# Fitting a minibinder to the helices of Skp

How can a small protein grip a surface where leucines lie among glutamines and glutamates? Nonpolar patches favor burial, while their polar neighbors need water or new hydrogen-bond partners. A helical site on the bacterial chaperone Skp poses this problem for a 75-residue minibinder.

Target sequence: MMKKLGLTVLIALFLYSASGFSQAKLKFGHLNSNDLFALMPERDVAQKTLQDYSKQLEDQLVAMQDELEKKYTDYQANQATLTDVVKKTKEEELTAMQQRIQTFQTNAQQELQKKESELLKPIIEKAKKAIEDVSKENGYTYVFDTGTGTLLYWPKDADDIISLVKTKLGIK

Starting binder: DEILREMRRQKLFYLLDFRFEMFRLFRFGGGDDDEDDEEFEEDLLSDEFIFYLREVLDLDEDELMEIIEEFFADR

Predicted structure:
């Protein structure tokens, strides 16, 4: 008699716990982040900005190289009239100019990479915000990036949210 | 003069470095098809850039093309 009542309570507790566990709802989406970035107008603006910045560095390099060539040509035209000490001093000057040009080239390449990162950062943040907003508004529990190569499979009927994110960003 | 020609060769290498790096940096944002490789070379070595290089560097066409080929062989 008491065993029947105890079993009934245990079954009821198990069913209650199972019901609570089965109420979780999962909705998965995906998009290709590379495709999204390619569509954002801010990317084109950033590219133009980086091109203009690169042109300024290029112009400075050309100016430094032209100065070196002029100094070398002047040295060649006059070297026959110079003492050995003066020739050595002039040659050391030309060597120092070449070193400064090489250092400028190295620094300029680093500045281009830094400038690109600075220009891309707000674009990436805007894209992430739009993805987050779309995901919350549409009830997605997870959204996966198909552009990184780490997602190995998704079904043909899985939710690609790129059109929703484009609409959120105002991209036609 | 051999030294002056080497200075001009080095100047060309630096100019090519700037253009190559510029086009490379933004290629990852959208470059996933084969047509982008041909467009990349055409954009990098545009007729306007080649004309600029010939005017600025005082190099004949054979010297210019030799250096360009050497640059891409290193890349």
């Amino acid at each position: 008699m008491m065993k029947k009542l105890g079993l009934t309570v245990l079954i009821a507790l198990f069913l209650y716990s199972a019901s609570g566990f089965s109420q979780a709802k999962l909705k998965f989406g995906h998009l290709n982040s590379n495709d999204l970035f390619a569509l954002m107008p801010e990317r084109d603006v950033a590219q133009k900005t980086l091109q203009d910045y690169s042109k300024q560095l290029e112009d400075q390099l050309v100016a430094m190289q032209d100065e070196l060539e002029k100094k070398y040509t002047d040295y060649q035209a006059n070297q026959a009239t110079l003492t050995d000490v003066v020739k050595k001093t002039k040659e050391e000057e030309l060597t120092a100019m070449q070193q400064r040009i090489q250092t400028f080239q190295t620094n300029a390449q680093q500045e281009l990479q830094k400038k690109e990162s600075e220009l891309l950062k707000p674009i990436i943040e805007k894209a992430k915000k739009a993805i987050e907003d779309v995901s919350k508004e549409n009830g997605y529990t997870y959204v996966f990036d198909t552009g990184t190569g780490t997602l190995l499979y998704w079904p043909k009927d899985a939710d690609d949210i790129i059109s929703l994110v484009k609409t959120k960003l105002g991209i036609k | 003069d051999e030294i002056l020609r080497e200075m001009r060769r080095q100047k060309l290498f630096y100019l090519l470095d700037f253009r190559f790096e510029m086009f490379r940096l933004f290629r990852f944002g959208g470059g996933d098809d084969d047509e982008d490789d041909e467009e990349f070379e055409e954009d990098l070595l545009s007729d306007e850039f080649i004309f600029y290089l010939r005017e600025v560097l005082d190099l004949d066409e054979d010297e210019l093309m030799e250096i360009i080929e050497e640059f891409f062989a290193d890349r």

All structures and outcomes here are computed, not measured. Mutations are always in the binder, and each variant is built on and compared with the best design so far.

## Leu4→Phe/Lys11→Arg/Phe18→Leu

In the binder's first helix, Leu4 touches Skp's Glu69 and Tyr72, Lys11 pairs with its Asp66, and Phe18 covers its Leu57, Leu61, Ala108 and Leu112. For this variant, predicted affinity declines. No reliable pose emerges to show which mutation is responsible.

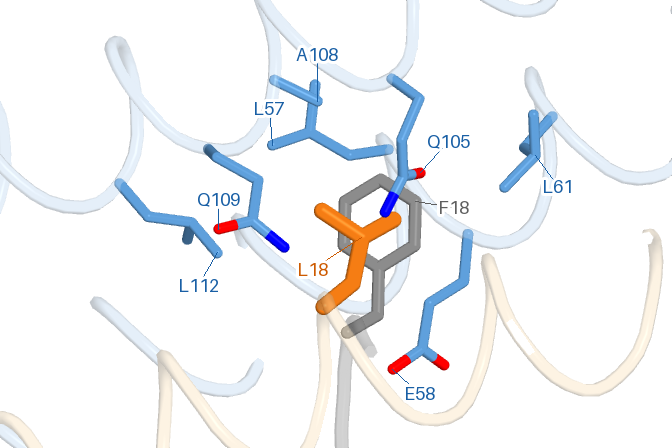
Phe18→Leu is shown near Skp's Leu57, Leu61 and Leu112, with the old side chain gray, the new one orange and target residues blue. The close-ups each come from a single predicted structure, whose polar contacts are dashed; some don't hold up in repeat predictions, and the text doesn't count them.

## Met7→Gln/Tyr14→Phe

Met7 rests against Skp's Leu68, Glu69 and Tyr72, and Tyr14 against its Leu61, Ile101 and Gln105. When you put both mutations into the binder, predicted affinity falls sharply. The pose is uncertain, though a polar glutamine may suit Met7's partly nonpolar surroundings poorly.

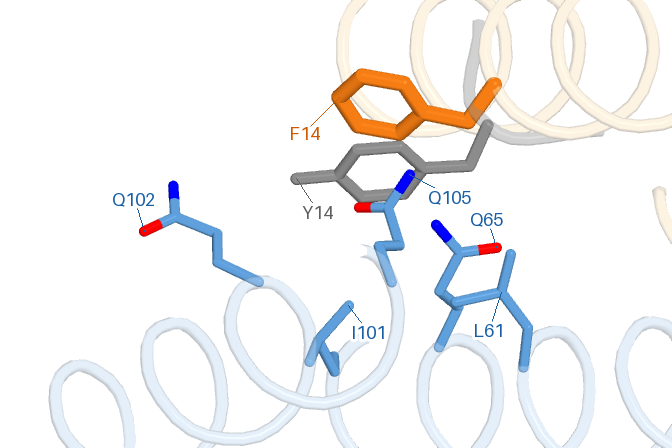
Tyr14→Phe is shown near Skp's Leu61, Ile101 and Gln105.

## Arg8→Trp/Tyr14→Asp/Leu15→Met

Arg8 grazes Skp's Glu69, Tyr14 covers its Leu61 and Ile101, and Leu15 meets its Glu58 and Val62. In this variant, the modelled hold is much weaker. No dependable pose results, but placing a charge beside nonpolar residues is one plausible cost.

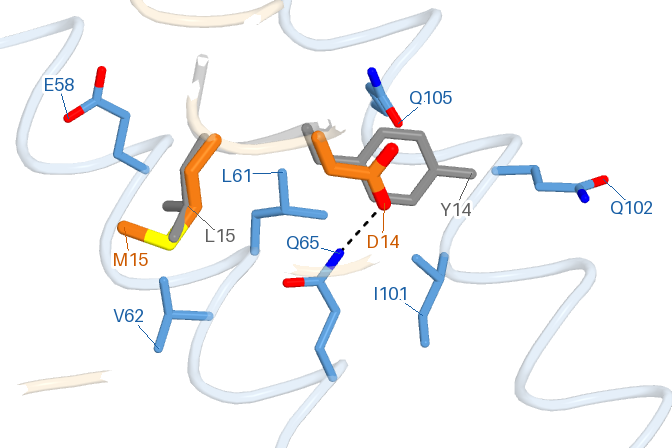
Tyr14→Asp/Leu15→Met is shown near Skp's Glu58, Leu61, Val62 and Ile101.

## Glu21→Arg

Farther along the first helix, Glu21 touches Skp's Gln109 and hydrogen-bonds to its Gln113. For this variant, predicted affinity improves, and the mutation is kept. Arg21 hydrogen-bonds to Skp's Gln109, lies along its Leu112 and Gln113, and forms a salt bridge with its Glu116. Replacing a like charge with an opposite one probably explains the gain.

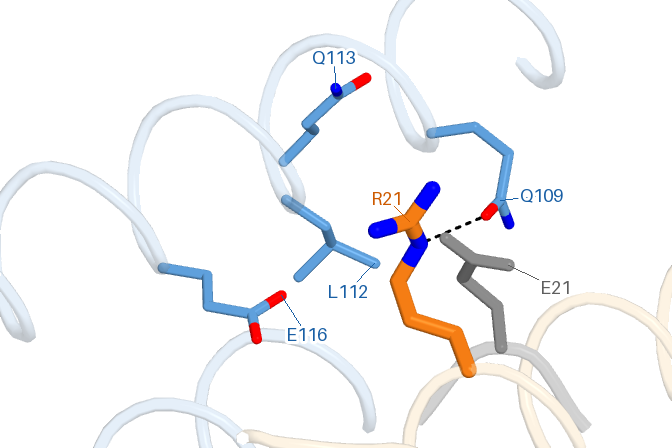
Glu21→Arg is shown near Skp's Gln109, Leu112, Gln113 and Glu116.

## Tyr14→Val

Tyr14 spans Skp's Leu61, Ile101 and Gln105. When you put valine there, predicted affinity falls steeply. Val14 no longer reaches Skp's Ile101, and the hydrogen bond to its Gln109 passes from binder Arg21 to Asp17. Valine seems to surrender packing without supplying a compensating interaction of its own.

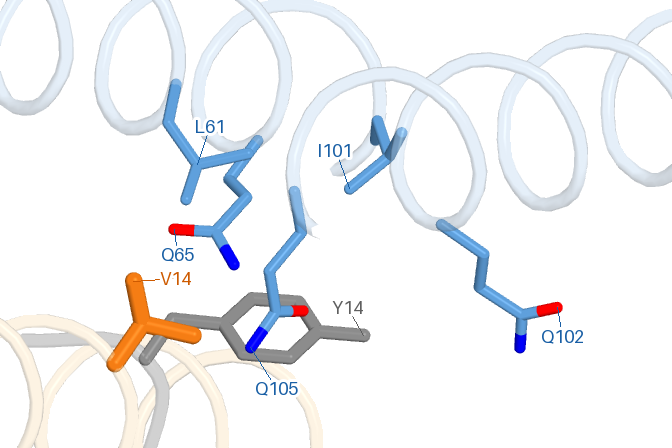
Tyr14→Val is shown near Skp's Leu61, Ile101 and Gln105.

## Lys11→Arg/Leu15→Ile/Phe18→Glu

Lys11 pairs with Skp's Asp66, Leu15 touches its Glu58, and Phe18 covers its leucine-rich patch. In this variant, the computed hold is weaker. Arg11 adds a salt bridge to Skp's Glu69, but Glu18 retains only Leu112 among its target partners. A carboxylate on this patch probably costs more than the new bridge returns.

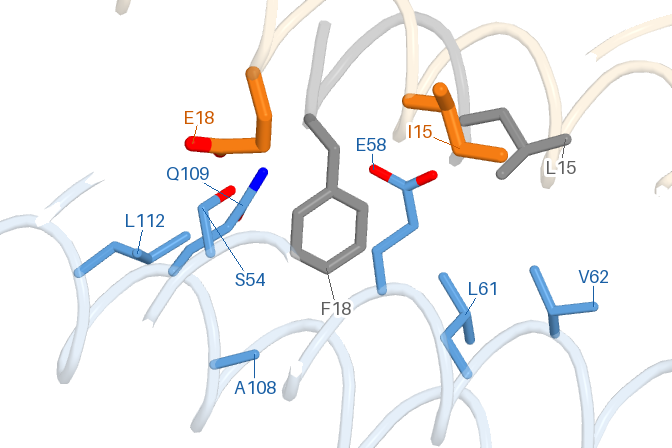
Phe18→Glu/Leu15→Ile is shown near Skp's Glu58, Leu61 and Leu112.

## Asp17→His/Phe18→Leu

Asp17 hydrogen-bonds to Skp's Gln105, beside Phe18 on the leucine-rich patch. For this variant, predicted affinity declines. His17 makes a backbone hydrogen bond with Skp's Gln109, binder Arg21 loses its bond to that residue, and Leu18 touches only Skp's Glu58 and Ala108. Either the lost packing or the rearranged bonds could be responsible.

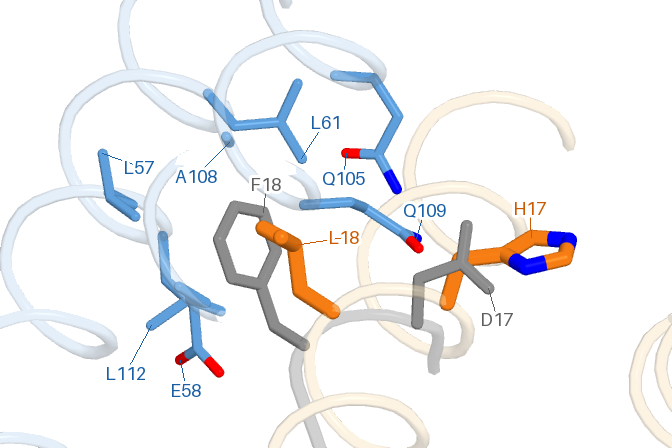
Phe18→Leu/Asp17→His is shown near Skp's Glu58, Gln105, Ala108 and Gln109.

## Leu15→Ile/Met22→Ile

Leu15 contacts Skp's Glu58, while Met22 lies on its Leu50, Gln51 and Ser54. When you put isoleucine at both positions, predicted affinity rises, and both are carried forward. Ile15 adds Skp's Val62, Ile22 gives up its Gln51, and binder Leu25 and Phe28 reach its Leu120 and Ala38, respectively. The helix may seat better, though neither mutation can be credited alone.

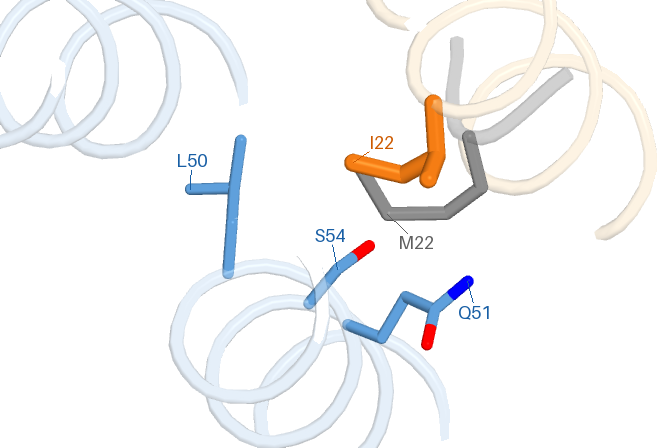
Met22→Ile is shown near Skp's Leu50, Gln51 and Ser54.

## Phe26→Leu

At the end of the first helix, Phe26 nestles among Skp's Arg43, Gln47, Leu50 and Leu120. In this variant, the modelled hold is weaker. Leu26 packs only against Skp's Gln47, with a backbone hydrogen bond to its Arg43, and binder Arg21 loses its salt bridge. The larger ring apparently anchors this end of the helix.

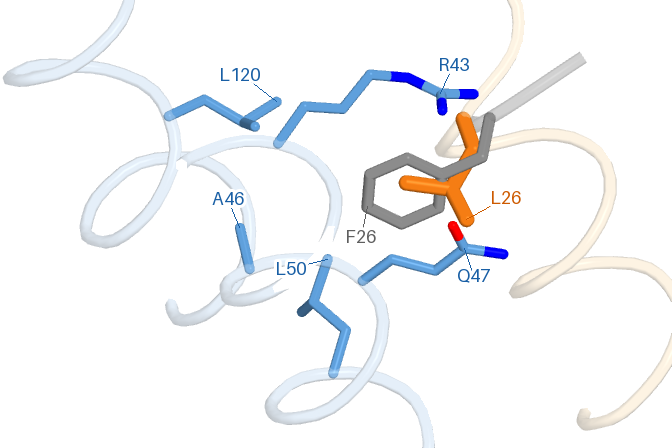
Phe26→Leu is shown near Skp's Arg43, Gln47, Leu50 and Leu120.

## Lys11→Val/Tyr14→Thr/Val56→Gly

Lys11 pairs with Skp's Asp66 and Glu69, Tyr14 covers its Leu61, Ile101 and Gln105, and third-helix Val56 brushes its Val62. For this variant, predicted affinity improves, and all three mutations stay. Val11 meets Skp's Leu61, Thr14 hydrogen-bonds to its Gln105, and binder Met7 shifts onto its Gln98 and Ile101.

Threonine is about the size of valine, which fared poorly at position 14. Its hydroxyl, together with the repacking around it, may make up for the missing ring.

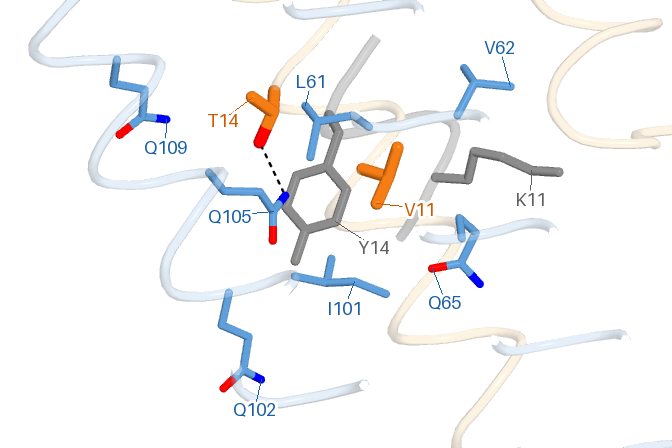
Tyr14→Thr/Lys11→Val is shown near Skp's Leu61, Gln65 and Gln105.

## Thr14→Met/Leu25→Gln

Thr14 touches Skp's Leu61 and bonds to its Gln105, while Leu25 lies against its Glu116 and Leu120. When you put these mutations into the binder, predicted affinity roughly holds, and neither is kept. Met14 trades the hydrogen bond for contact with Skp's Ile101 and Gln102, perhaps an even exchange. Gln25 keeps the leucine's partners.

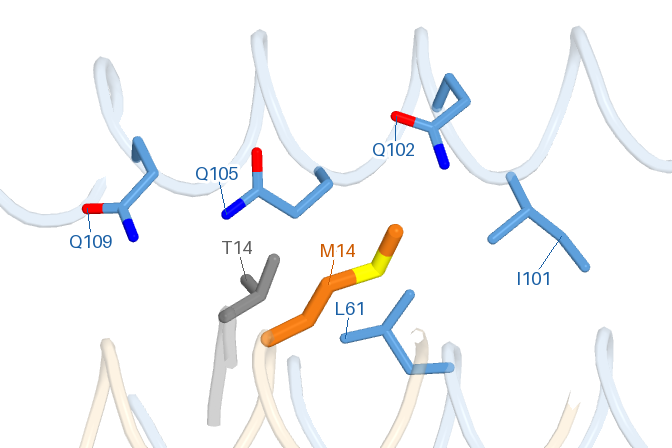
Thr14→Met is shown near Skp's Leu61, Ile101, Gln102 and Gln105.

## Phe18→Trp/Ile22→Tyr/Gly30→Arg

Phe18 contacts Skp's Leu57, Ala108, Gln109 and Leu112, Ile22 meets its Leu50 and Gln51, and loop residue Gly30 has no lasting partner. In this variant, the computed hold is weaker. Both new rings touch more of Skp, and Trp18 hydrogen-bonds to its Gln109, so the contacts do not explain the loss.

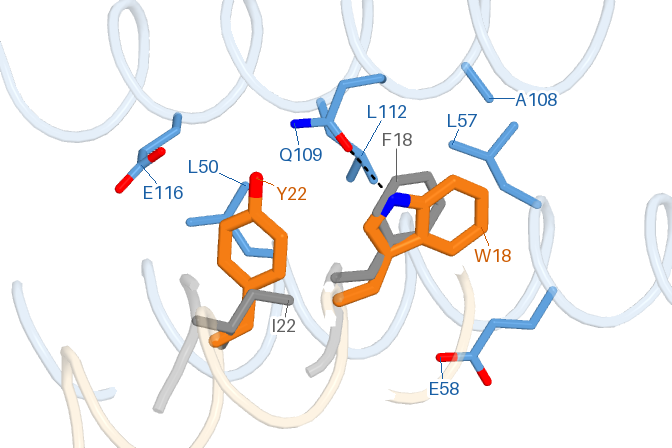
Phe18→Trp/Ile22→Tyr is shown near Skp's Leu50, Leu57, Gln109 and Leu112.

## Thr14→Met/Arg27→Val

Thr14 bonds to Skp's Gln105, whereas Arg27, in the loop, makes no persistent target contact. For this variant, predicted affinity holds about steady, and the best design so far stands. Met14 again reaches Skp's Ile101 as binder Met7 withdraws from it, suggesting that packing is merely redistributed.

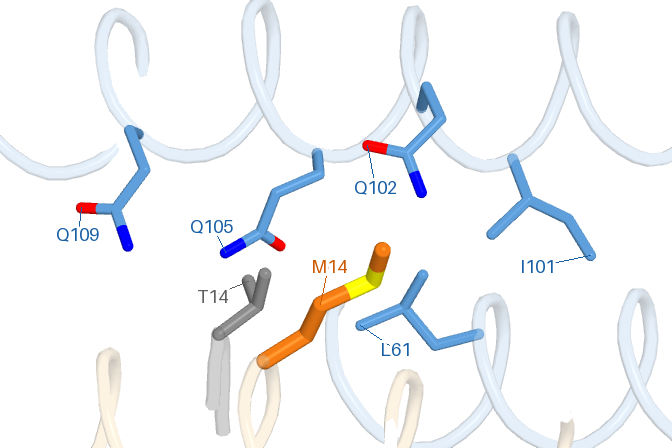
Thr14→Met is shown near Skp's Leu61, Ile101 and Gln105.

## Phe18→Lys/Ile22→Tyr

Phe18 and Ile22 together cover Skp's Leu50, Leu57, Ala108 and Leu112. When you put lysine and tyrosine in their places, predicted affinity falls sharply. No trustworthy pose emerges, but the result fits the earlier suggestion that position 18 tolerates charge poorly. Tyr22 may also contribute.

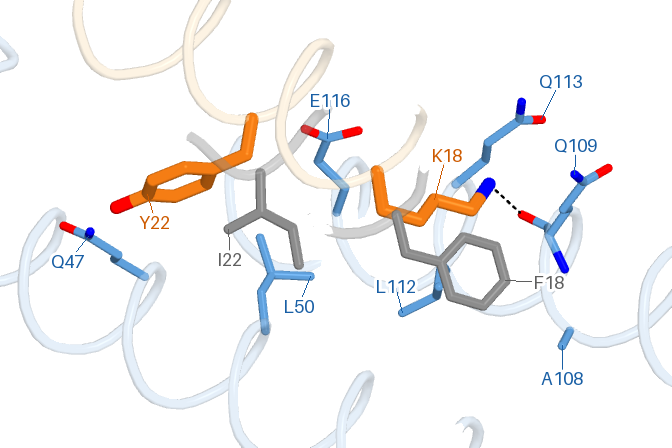
Phe18→Lys/Ile22→Tyr is shown near Skp's Leu50, Ala108 and Leu112.

## Arg8→Tyr

Arg8 now touches Skp's Gln65 and forms a salt bridge with its Glu69. In this variant, the modelled hold is weaker. Tyr8 touches both residues but cannot form the bridge, which implies that the positive charge matters.

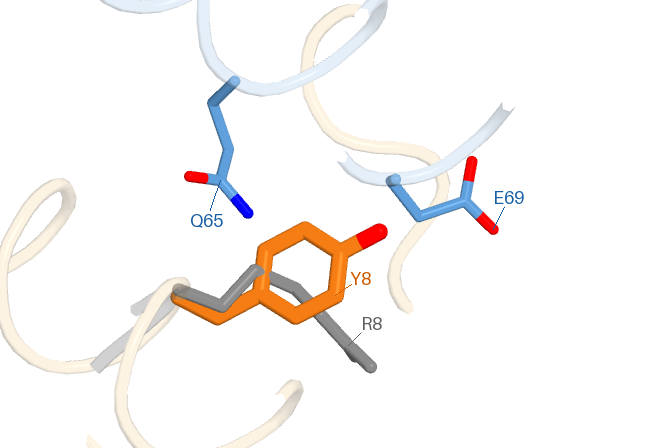
Arg8→Tyr is shown near Skp's Gln65 and Glu69.

## Arg8→Asp/Leu57→Glu

Arg8 pairs with Skp's Glu69, and the binder's own Leu57, in the third helix, rests on Skp's Gln65. For this variant, predicted affinity declines greatly. Asp8 hydrogen-bonds to that glutamine, but the salt bridge is gone, and Glu57 sits near Skp's Asp66 and Glu69. Repulsion probably compounds the lost attraction.

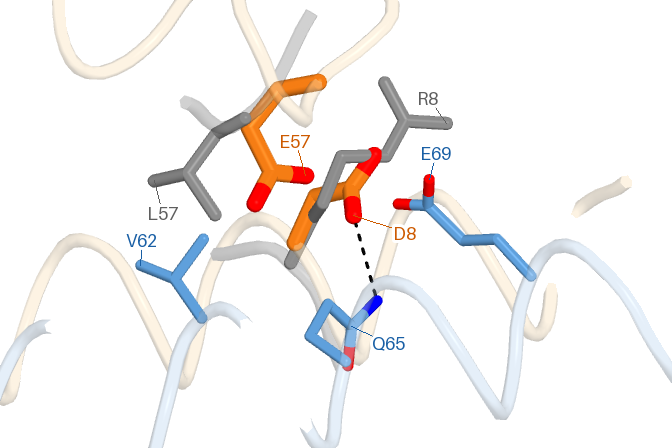
Leu57→Glu/Arg8→Asp is shown near Skp's Val62, Gln65 and Glu69.

## Leu12→Ala/Phe18→Leu

Leu12, in the first helix, has no stable target contact, while Phe18 meets Skp's Leu57, Ala108, Gln109 and Leu112. When you put both mutations into the binder, predicted affinity rises, and both are retained. Leu18 keeps all those partners except Leu57. Binder Asp17 gains a hydrogen bond to Skp's Gln109, and binder Tyr52 gains one to the backbone of Skp's Glu58 while touching its Val62.

The smaller side chains may let the third helix settle closer. Because Leu18 also appears in two less favorable variants, its value seems to depend on its neighbors.

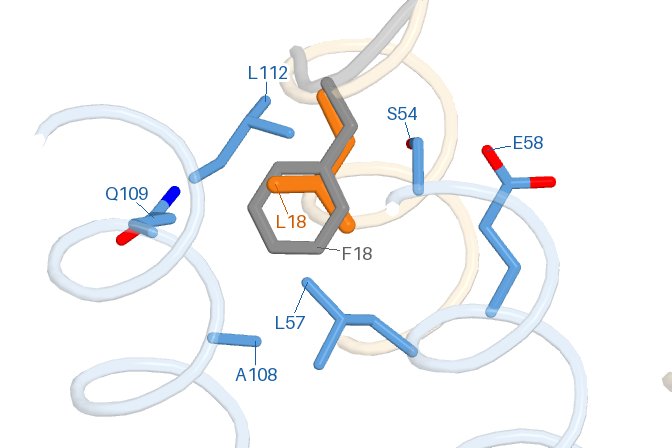
Phe18→Leu is shown near Skp's Leu57, Ala108, Gln109 and Leu112.

## The resulting design

The best design overall carries Lys11→Val/Leu12→Ala/Tyr14→Thr/Leu15→Ile/Phe18→Leu/Glu21→Arg/Met22→Ile/Val56→Gly. It is predicted to bind far better than the starting binder, with a confidently modelled interface.

Final binder: DEILREMRRQVAFTILDLRFRIFRLFRFGGGDDDEDDEEFEEDLLSDEFIFYLREGLDLDEDELMEIIEEFFADR

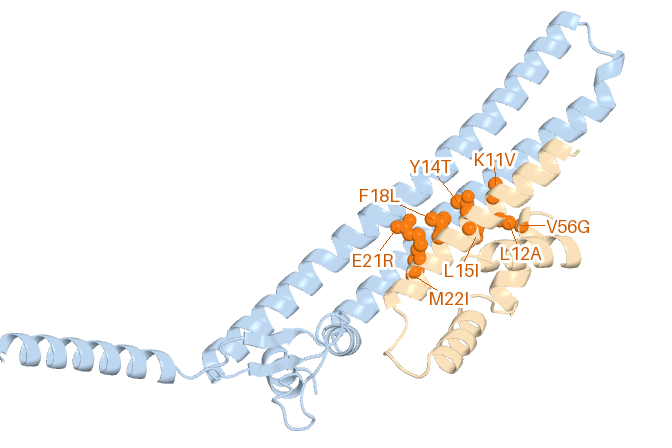
The final complex shows Skp in pale blue and the binder in pale orange, with mutated side chains as orange spheres.

## What Skp wants from a binder

The predictions favor a long helix with a largely nonpolar contact face. Binder Leu4 and Met7 cover Skp's Leu68 region, Val11 meets its Leu61, Leu18 and Ile22 share its Leu112, and Phe26 supplies a ring beside its Arg43 and Gln47. Arginines at binder positions 8 and 21 complement Skp's Glu69 and Glu116, while Arg19 pairs with its Glu58. The binder's third helix adds support through Tyr52 and Leu57.

Binder position 14 appears to need either a hydrogen bond to Skp's Gln105, as threonine provides, or enough reach to touch its Ile101, as methionine has. Position 18 favors phenylalanine or leucine, depending on context.

The predictions argue against valine at binder position 14 and leucine at 26. Less directly, since these mutations come in combinations, they also discourage charge at 18, bulkier rings at 18 and 22 together, and acidic residues at 8 and 57, facing Skp's Asp66 and Glu69.